# Shaping a nanobody against a DUF3168 protein

A tyrosine, flanked by aliphatic and positively charged side chains, marked the strand-rich site on this target, a DUF3168 domain-containing protein from Paenibacillaceae. All structures and binding effects described here were computed, not measured in a laboratory.

Target sequence: MNKVISLRIALRTLLGAVHSRVFYEIAPEDAEYPLGSFLLSNSYDDGTMENFVLEVDGWDSPEDGDTTALETLMDAFDKAIHKQVIRTNGMAFIIYRENRLPLDDPDKRLRGRRIIYQVRTFGGG

Starting nanobody: QVQLQESGGGLVQAGGSLRLSCAASGSISSDDDVTWYRQAPGKQREWVATMTRFDIEIYASSVEGRFTLSRDNAKNTVYLQMNSLKPEDTAVYYCNLKTRRGEYWGQGTQVTVSS

In silico complex, binder last:
């Protein structure tokens, strides 16, 4: 099985246990807020292992601008995957948080957050 | 500039034990990864075990349950305790340190397991 596919499946399982509306890359247009998405947005080989960049996004549209629910969701996602070891198909993946940032949208009612992770790979070939 | 020195290799009978050491010339941070690799003649280098950031330990399935990582921060040293050794564990074992500033390798220590 392709290591990227195996990793995506495992990530969907971990994040989906936190929140039911979690999608790879792009949420459907009719998805309700709050929602999450994730993307393996880059990879590189550092001479010993292949590393990935994982982006985990959350979006909400709070009527009063209160981001408490969104921040709580992002914290729950982070607790589910930061320092997590995923073992699949003879490989191990370790996930570290690198960065957090807000996401802008032209619709000022939307609130977005991104957590960026490094994913390190061991095993396999 | 960090220098790594592996030690503790040798000849041992199957079922025996060895403890490898990886001593660094500078501090090993809790944010650094220390990894053991091994390479047998004519084979590709194989990942063995990693002590990752926050002292999380990960082992290849071929060694899990038999090998154990540990650390002595006062000596800037990471250890690999190898128990229940098998002939297929015969290899040169290398220590690798990955930091924010760079990646460093030791020169290796030979482990030979006789049947």
């Amino acid at each position: 099985m392709n290591k990227v596919i195996s990793l995506r499946i495992a990530l969907r399982t971990l994040l989906g246990a936190v929140h039911s509306r979690v999608f790879y890359e792009i949420a459907p247009e009719d998805a309700e807020y709050p929602l999450g998405s994730f993307l393996l947005s880059n990879s590189y080989d550092d001479g010993t292992m292949e590393n990935f960049v994982l982006e985990v996004d959350g979006w909400d549209s709070p009527e009063d601008g209160d981001t408490t629910a969104l921040e709580t969701l992002m914290d729950a996602f982070d607790k589910a995957i930061h320092k997590q070891v995923i073992r699949t198909n003879g490989m191990a993946f370790i996930i570290y948080r690198e960065n957090r940032l807000p996401l802008d949208d032209p619709d000022k009612r939307l609130r977005g957050r991104r957590i960026i992770y490094q994913v390190r790979t061991f095993g396999g070939g | 500039q960090v220098q790594l020195q592996e030690s503790g290799g040798g000849l041992v009978q199957a079922g025996g034990s060895l403890r490898l050491s990886c001593a660094a010339s500078g501090s090993i941070s809790s944010d650094d990864d220390v990894t053991w690799y091994r390479q047998a003649p004519g084979k590709q280098r194989e990942w063995v075990a990693t002590m990752t950031r926050f002292d999380i330990e990960i082992y290849a399935s071929s060694v899990e349950g038999r090998f154990t990582l540990s650390r002595d921060n006062a000596k800037n040293t990471v250890y690999l305790q190898m128990n229940s050794l098998k002939p297929e564990d015969t290899a040169v074992y290398y220590c690798n340190l990955k930091t924010r500033r760079g990646e460093y390798w030791g020169q290796g220590t030979q482990v030979t397991v006789s049947s």

Numbering ran sequentially along each chain, not by an antibody scheme. That tyrosine was the target's Tyr96. Each variant was made from the baseline, the best design so far, and compared with it. All mutations were in the binder.

## Variant 1: positions 33 and 56

Threonine in place of Asp33 and tryptophan in place of Ile56 gave a poorer predicted binder. Asp33, in CDR1, had hydrogen-bonded to the target's Tyr96 and formed a salt bridge with its Arg120, while Ile56 only grazed the surface. The variant could not be placed reliably, but losing the charge pair was a plausible cause.

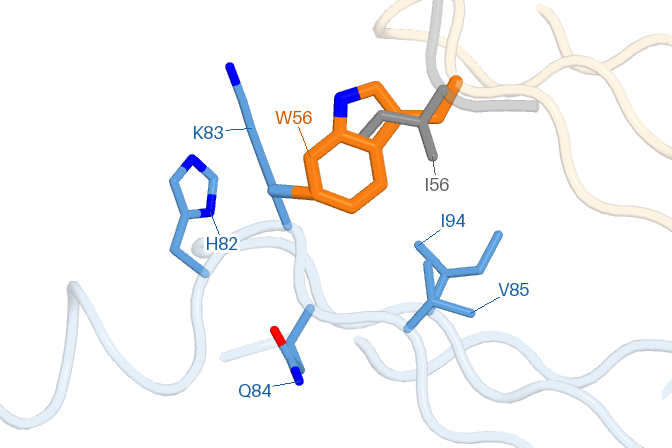
Tryptophan in place of Ile56 near target Lys83 and Val85, with the old side chain gray, the new one orange and target residues blue. The close-ups each come from a single predicted structure, whose polar contacts are dashed; the discussion ignores those that don't recur across predictions.

## Variant 2: positions 58 and 59

With tyrosine in place of Ile58 and arginine in place of Tyr59, both in CDR2, predicted affinity fell. Ile58 had rested on the target's Val85 and Ile94, and the backbone of Tyr59 had hydrogen-bonded to its Arg87. No dependable pose emerged, leaving crowding and charge repulsion as conjectures.

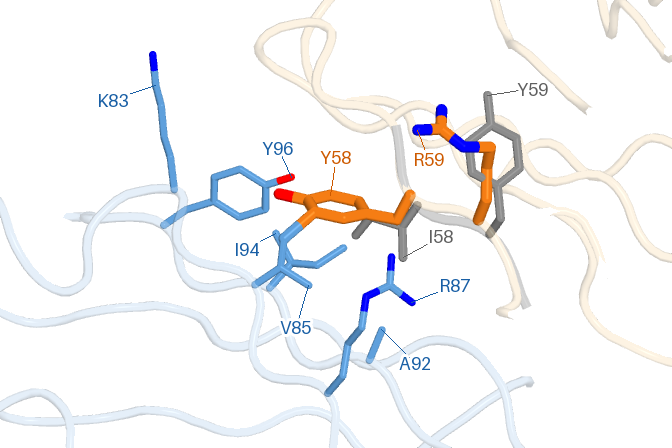
Tyrosine in place of Ile58 and arginine in place of Tyr59, with target Val85, Arg87 and Ile94.

## Variant 3: positions 53 and 54

Glutamate in place of Arg53 and aspartate in place of Phe54 brought a predicted loss. Both original CDR2 residues had leaned on the target's Tyr96, and Phe54 also on its Lys83. The new pose was uncertain, but paired acids probably covered that ring poorly.

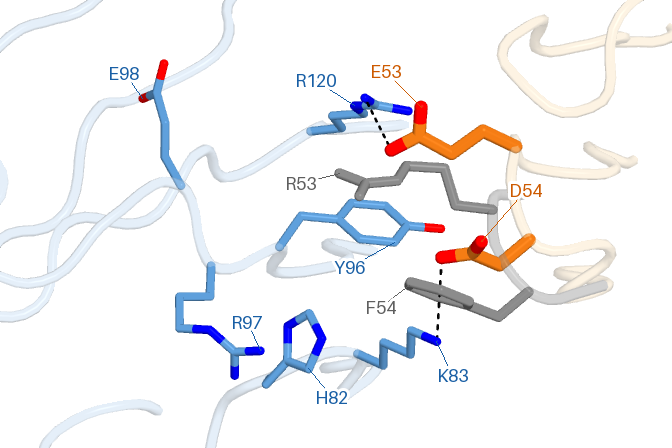
Glutamate in place of Arg53 and aspartate in place of Phe54, with target Lys83 and Tyr96.

## Variant 4: positions 33, 58 and 98

A variant with serine in place of Asp33, phenylalanine in place of Ile58 and arginine in place of Lys98 came out behind in the prediction. It gave up the acid facing the target's Arg120 while keeping a positive charge nearby in CDR3. Without a trustworthy pose, this explanation remained tentative.

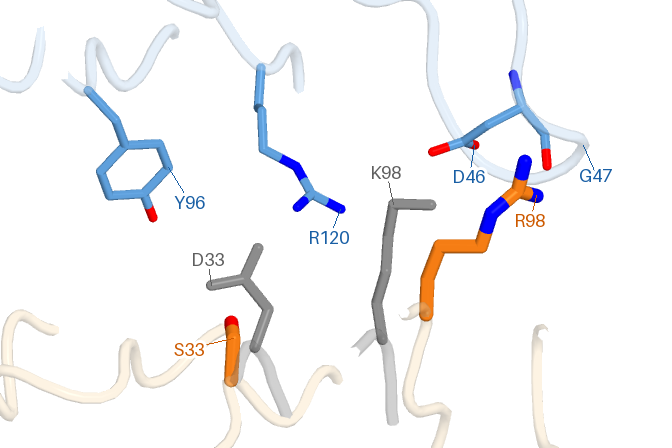
Arginine in place of Lys98 and serine in place of Asp33, laid onto the earlier pose, with target Asp46, Tyr96 and Arg120.

## Variant 5: positions 59 and 98

Proline in place of Tyr59 and glutamine in place of Lys98 made a better predicted binder. Lys98 had paired with the target's Asp46 but also lain against its like-charged Arg120. Glutamine gave up the salt bridge and kept the packing, presumably without the repulsion. Pro59 preserved the backbone bond to the target's Arg87, and Asp33 settled against Tyr96 and Arg120. Both mutations entered the baseline.

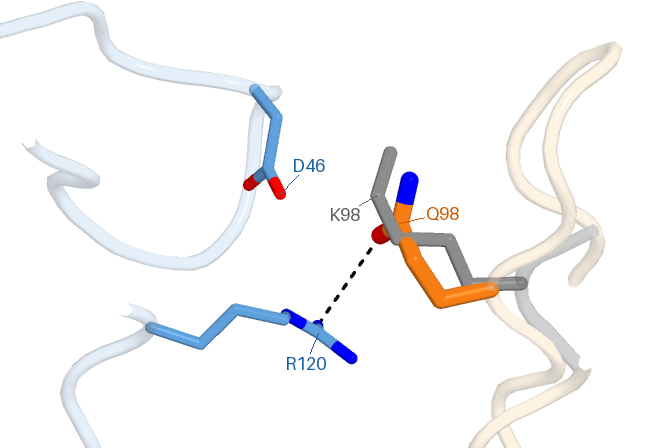
Glutamine in place of Lys98, with target Asp46 and Arg120.

## Variant 6: positions 52, 99 and 103

Predicted affinity rose with alanine in place of Thr52, arginine in place of Thr99 and glutamine in place of Glu103. In CDR3, Glu103 had sat near the target's acidic Asp46. Neutral glutamine kept a hydrogen bond to the target's Thr48 and added one to the Asp46 backbone, a likely benefit. Ala52 made less contact with the target's Ile94, and position 99 had no steady partner before or after. All three were kept.

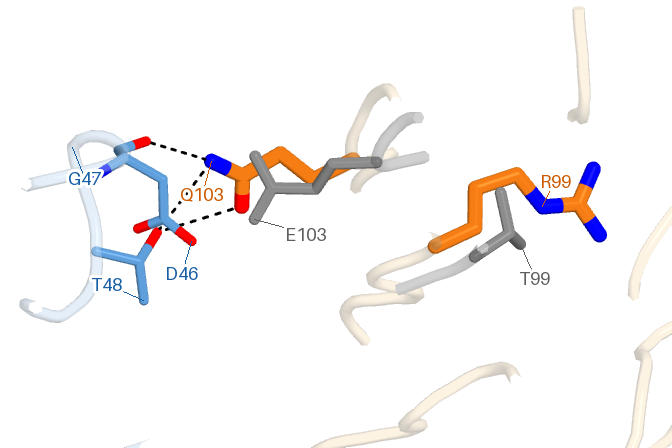
Glutamine in place of Glu103 and arginine in place of Thr99, with target Asp46 and Thr48.

## Variant 7: positions 31, 53 and 56

Glutamate in place of Asp31, phenylalanine in place of Arg53 and methionine in place of Ile56 produced a predicted gain. The pose shifted, and Phe53 spread across the target's Lys83, Val85, Ile94 and Tyr96, largely nonpolar surface suited to a ring, though arginine's bonds to the target's Tyr96 and Glu98 were lost. Glu31 reached Tyr96 and made a backbone hydrogen bond with Arg120, where aspartate had lacked steady contact. Met56 only brushed Val85. The three were carried forward together.

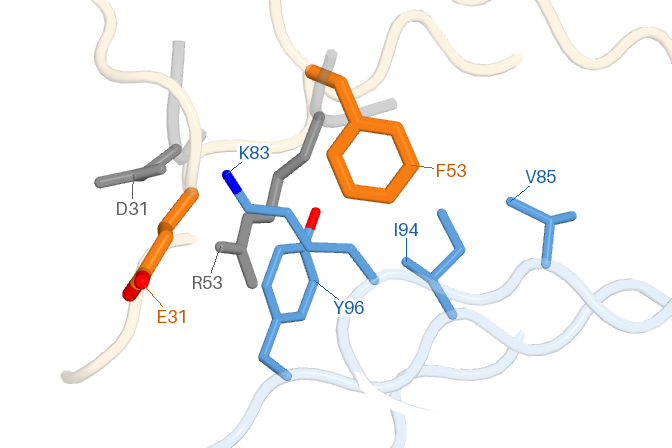
Phenylalanine in place of Arg53 and glutamate in place of Asp31, the old binder laid onto the new pose, with target Lys83, Val85, Ile94 and Tyr96.

## Variant 8: positions 33 and 52

With asparagine in place of Asp33 and tryptophan in place of Ala52, the nanobody was predicted to bind far more weakly. No reliable pose was found. Asparagine could not supply the salt bridge to the target's Arg120, and tryptophan may have been too large for alanine's spot beside Ile94 and Tyr96.

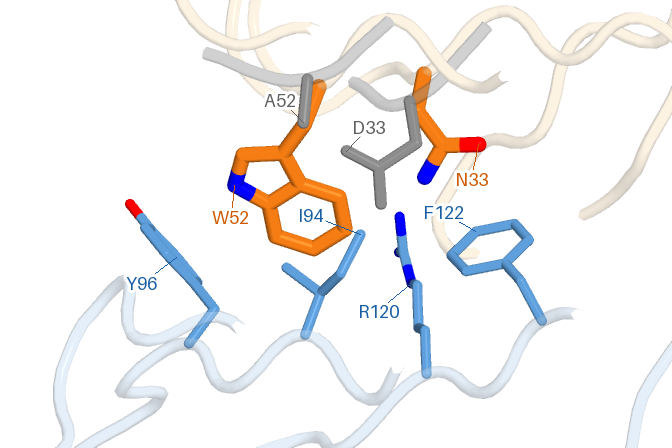
Asparagine in place of Asp33 and tryptophan in place of Ala52, with target Ile94, Tyr96 and Arg120.

## Variant 9: positions 50 and 96

Valine in place of Thr50 and tryptophan in place of the binder's Asn96 caused a large predicted loss. Thr50 had packed against the target's Phe122, while Asn96 skimmed its Met49. The pose became uncertain, and these modest contacts did not explain the drop.

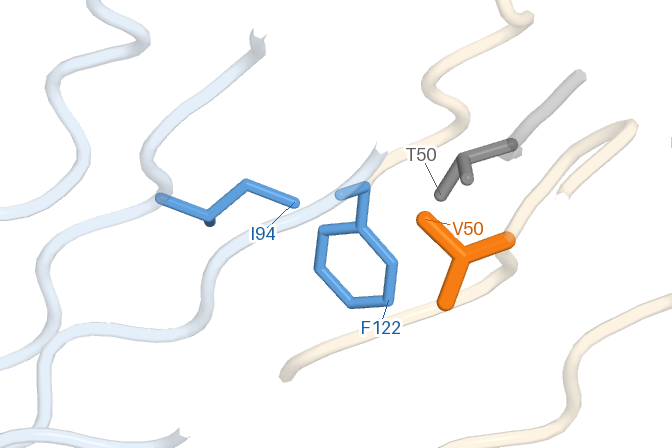
Valine in place of Thr50, with target Ile94 and Phe122.

## Variant 10: positions 54 and 102

Aspartate in place of Phe54 and alanine in place of Gly102 came out ahead in the prediction. Neither position held steady contact before or after, so the effect was probably indirect. In CDR3, Gln98 gained a hydrogen bond to the target's Asn51, Arg100 a backbone bond to its Gln118, and Arg101 a salt bridge to its Glu98. Unlike in variant 3, Asp54 replaced a ring that had already left the interface. This became the baseline.

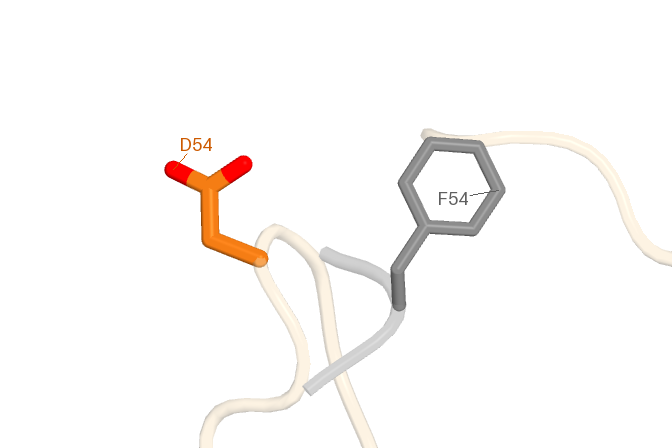
Aspartate in place of Phe54, the old binder laid onto the new pose, with no target residue close enough to draw.

## Variant 11: positions 31, 98 and 101

Predicted affinity fell sharply with serine in place of Glu31, lysine in place of Gln98 and glycine in place of Arg101. Serine kept the backbone bond to the target's Arg120 but lost the packing on Lys83 and Tyr96. Lysine traded the target's Met49, Asn51 and Arg120 for a hydrogen bond to Thr48, and glycine removed the salt bridge to the target's Glu98. Any of these could have contributed.

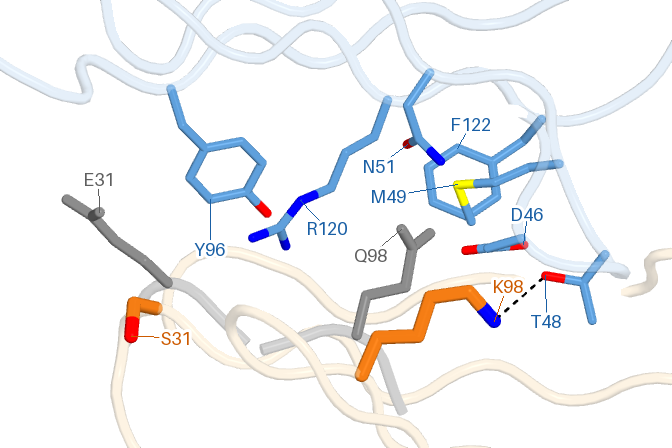
Lysine in place of Gln98 and serine in place of Glu31, with target Thr48, Asn51, Tyr96 and Arg120.

## Variant 12: positions 31, 53 and 100

Arginine in place of Glu31, tryptophan in place of Phe53 and leucine in place of Arg100 yielded a much poorer predicted binder. Arg31 lost glutamate's packing and scarcely reached the target's Arg120, perhaps repelled by it. Tryptophan, though larger, no longer covered the target's Val85. Leucine packed against the target's Glu98 and Gln118 but lost a backbone bond to Arg120.

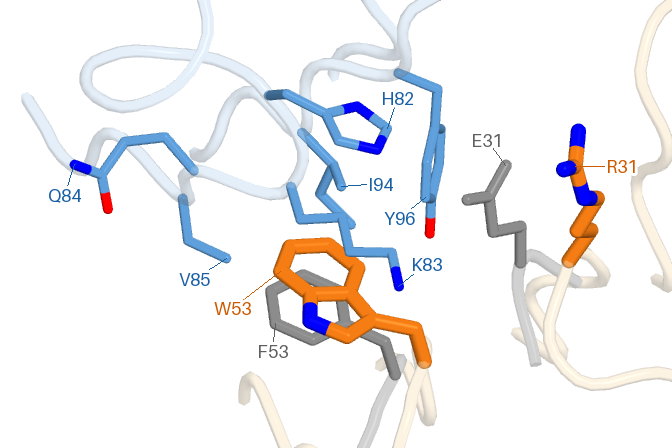
Tryptophan in place of Phe53 and arginine in place of Glu31, with target Lys83, Val85, Ile94 and Tyr96.

## Variant 13: positions 31, 52 and 98

The combination of serine in place of Glu31, threonine in place of Ala52 and lysine in place of Gln98 finished far behind in the prediction. Lysine formed a salt bridge with the target's Asp46, but the pose shifted, Ser31 lost steady contact, and Asp33 let go of the target's Tyr96. Thr52, like alanine, made little contact. The restored charge pair apparently could not offset the losses.

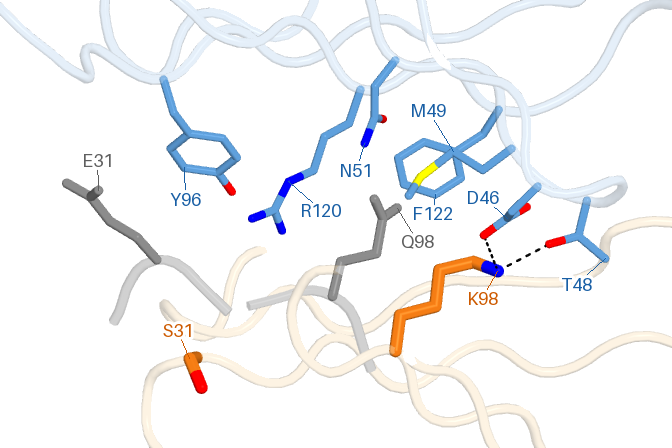
Lysine in place of Gln98 and serine in place of Glu31, with target Asp46, Thr48, Tyr96 and Arg120.

## Variant 14: positions 50 and 59

Leucine in place of Thr50 and leucine in place of Pro59 led to a steep predicted loss. Leu50 reached the target's Ile94 as well as Phe122, but the binder's Ile58 lost Ile94, and the backbone bond from position 59 to Arg87 disappeared. The added bulk may have displaced existing contacts.

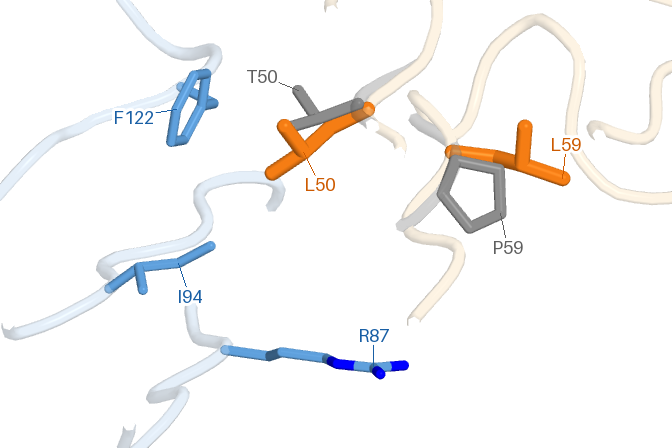
Leucine in place of both Thr50 and Pro59, with target Arg87, Ile94 and Phe122.

## Variant 15: positions 33 and 96

With threonine in place of Asp33 and isoleucine in place of the binder's Asn96, predicted affinity dropped greatly. Threonine packed against the target's Tyr96 and Phe122 but made neither the hydrogen bond nor the salt bridge, suggesting that packing was no substitute. The binder's Ile96 found no steady partner.

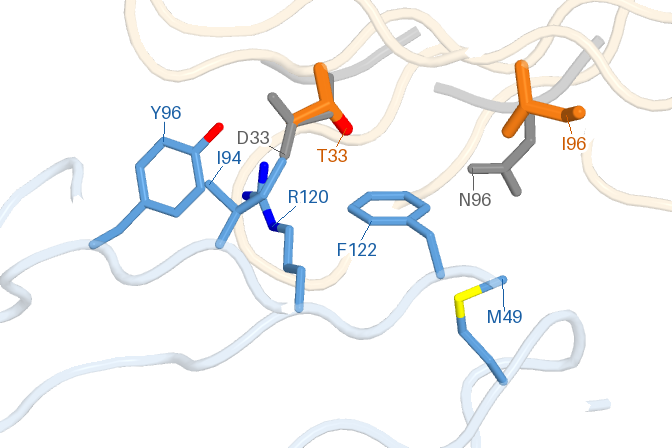
Threonine in place of Asp33 and isoleucine in place of Asn96, with target Met49, Tyr96, Arg120 and Phe122.

## Variant 16: positions 32, 53 and 98

Phenylalanine in place of Asp32, tyrosine in place of Phe53 and valine in place of Gln98 gave a variant predicted to bind much more weakly. It had no credible pose. Possibly the mostly nonpolar patch under Phe53 disfavored a hydroxyl; valine also could not hydrogen-bond to the target's Asn51, and an acid near its Arg120 was gone.

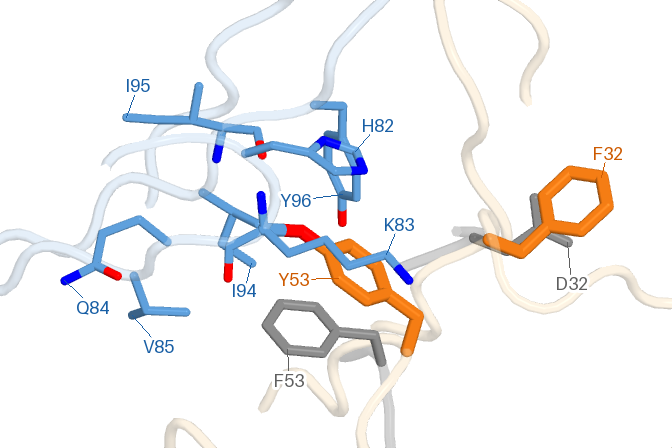
Tyrosine in place of Phe53 and phenylalanine in place of Asp32, with target Lys83, Val85, Ile94 and Tyr96.

## The resulting design

Variant 10, which included the mutations of variants 5, 6 and 7, was the best overall. It was a far better predicted binder than the start, with a confidently modelled interface.

Final sequence: QVQLQESGGGLVQAGGSLRLSCAASGSISSEDDVTWYRQAPGKQREWVATMAFDDMEIPASSVEGRFTLSRDNAKNTVYLQMNSLKPEDTAVYYCNLQRRRAQYWGQGTQVTVSS

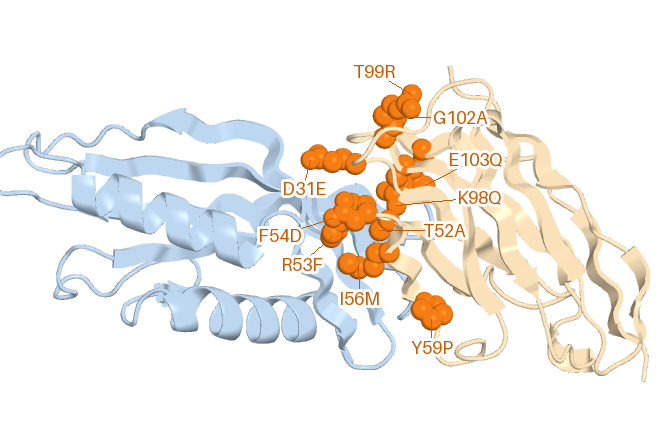
The whole final complex, target pale blue and binder pale orange, with side chains that differ from the start as orange spheres.

## What the target wanted

Because mutations always came in groups, individual preferences were inferences. The predictions favored acids at binder positions 31 and 33, facing the target's Tyr96 and Arg120; every variant lacking Asp33 fell behind. They favored phenylalanine at 53 and isoleucine at 58 over the target's Val85 and Ile94, with Pro59 keeping the backbone bond to Arg87. Thr50 and framework Trp47 covered the target's Phe122, while Tyr37 and Trp105 met its Thr48.

In CDR3, the predictions favored neutral glutamines at 98 and 103, near the target's oppositely charged Arg120 and Asp46, and arginine at 101 to pair with its Glu98. They argued against positive charge at 31 or 98, an acid at 103, larger rings at 53, aromatics at 58, and extra bulk at 50 or 52.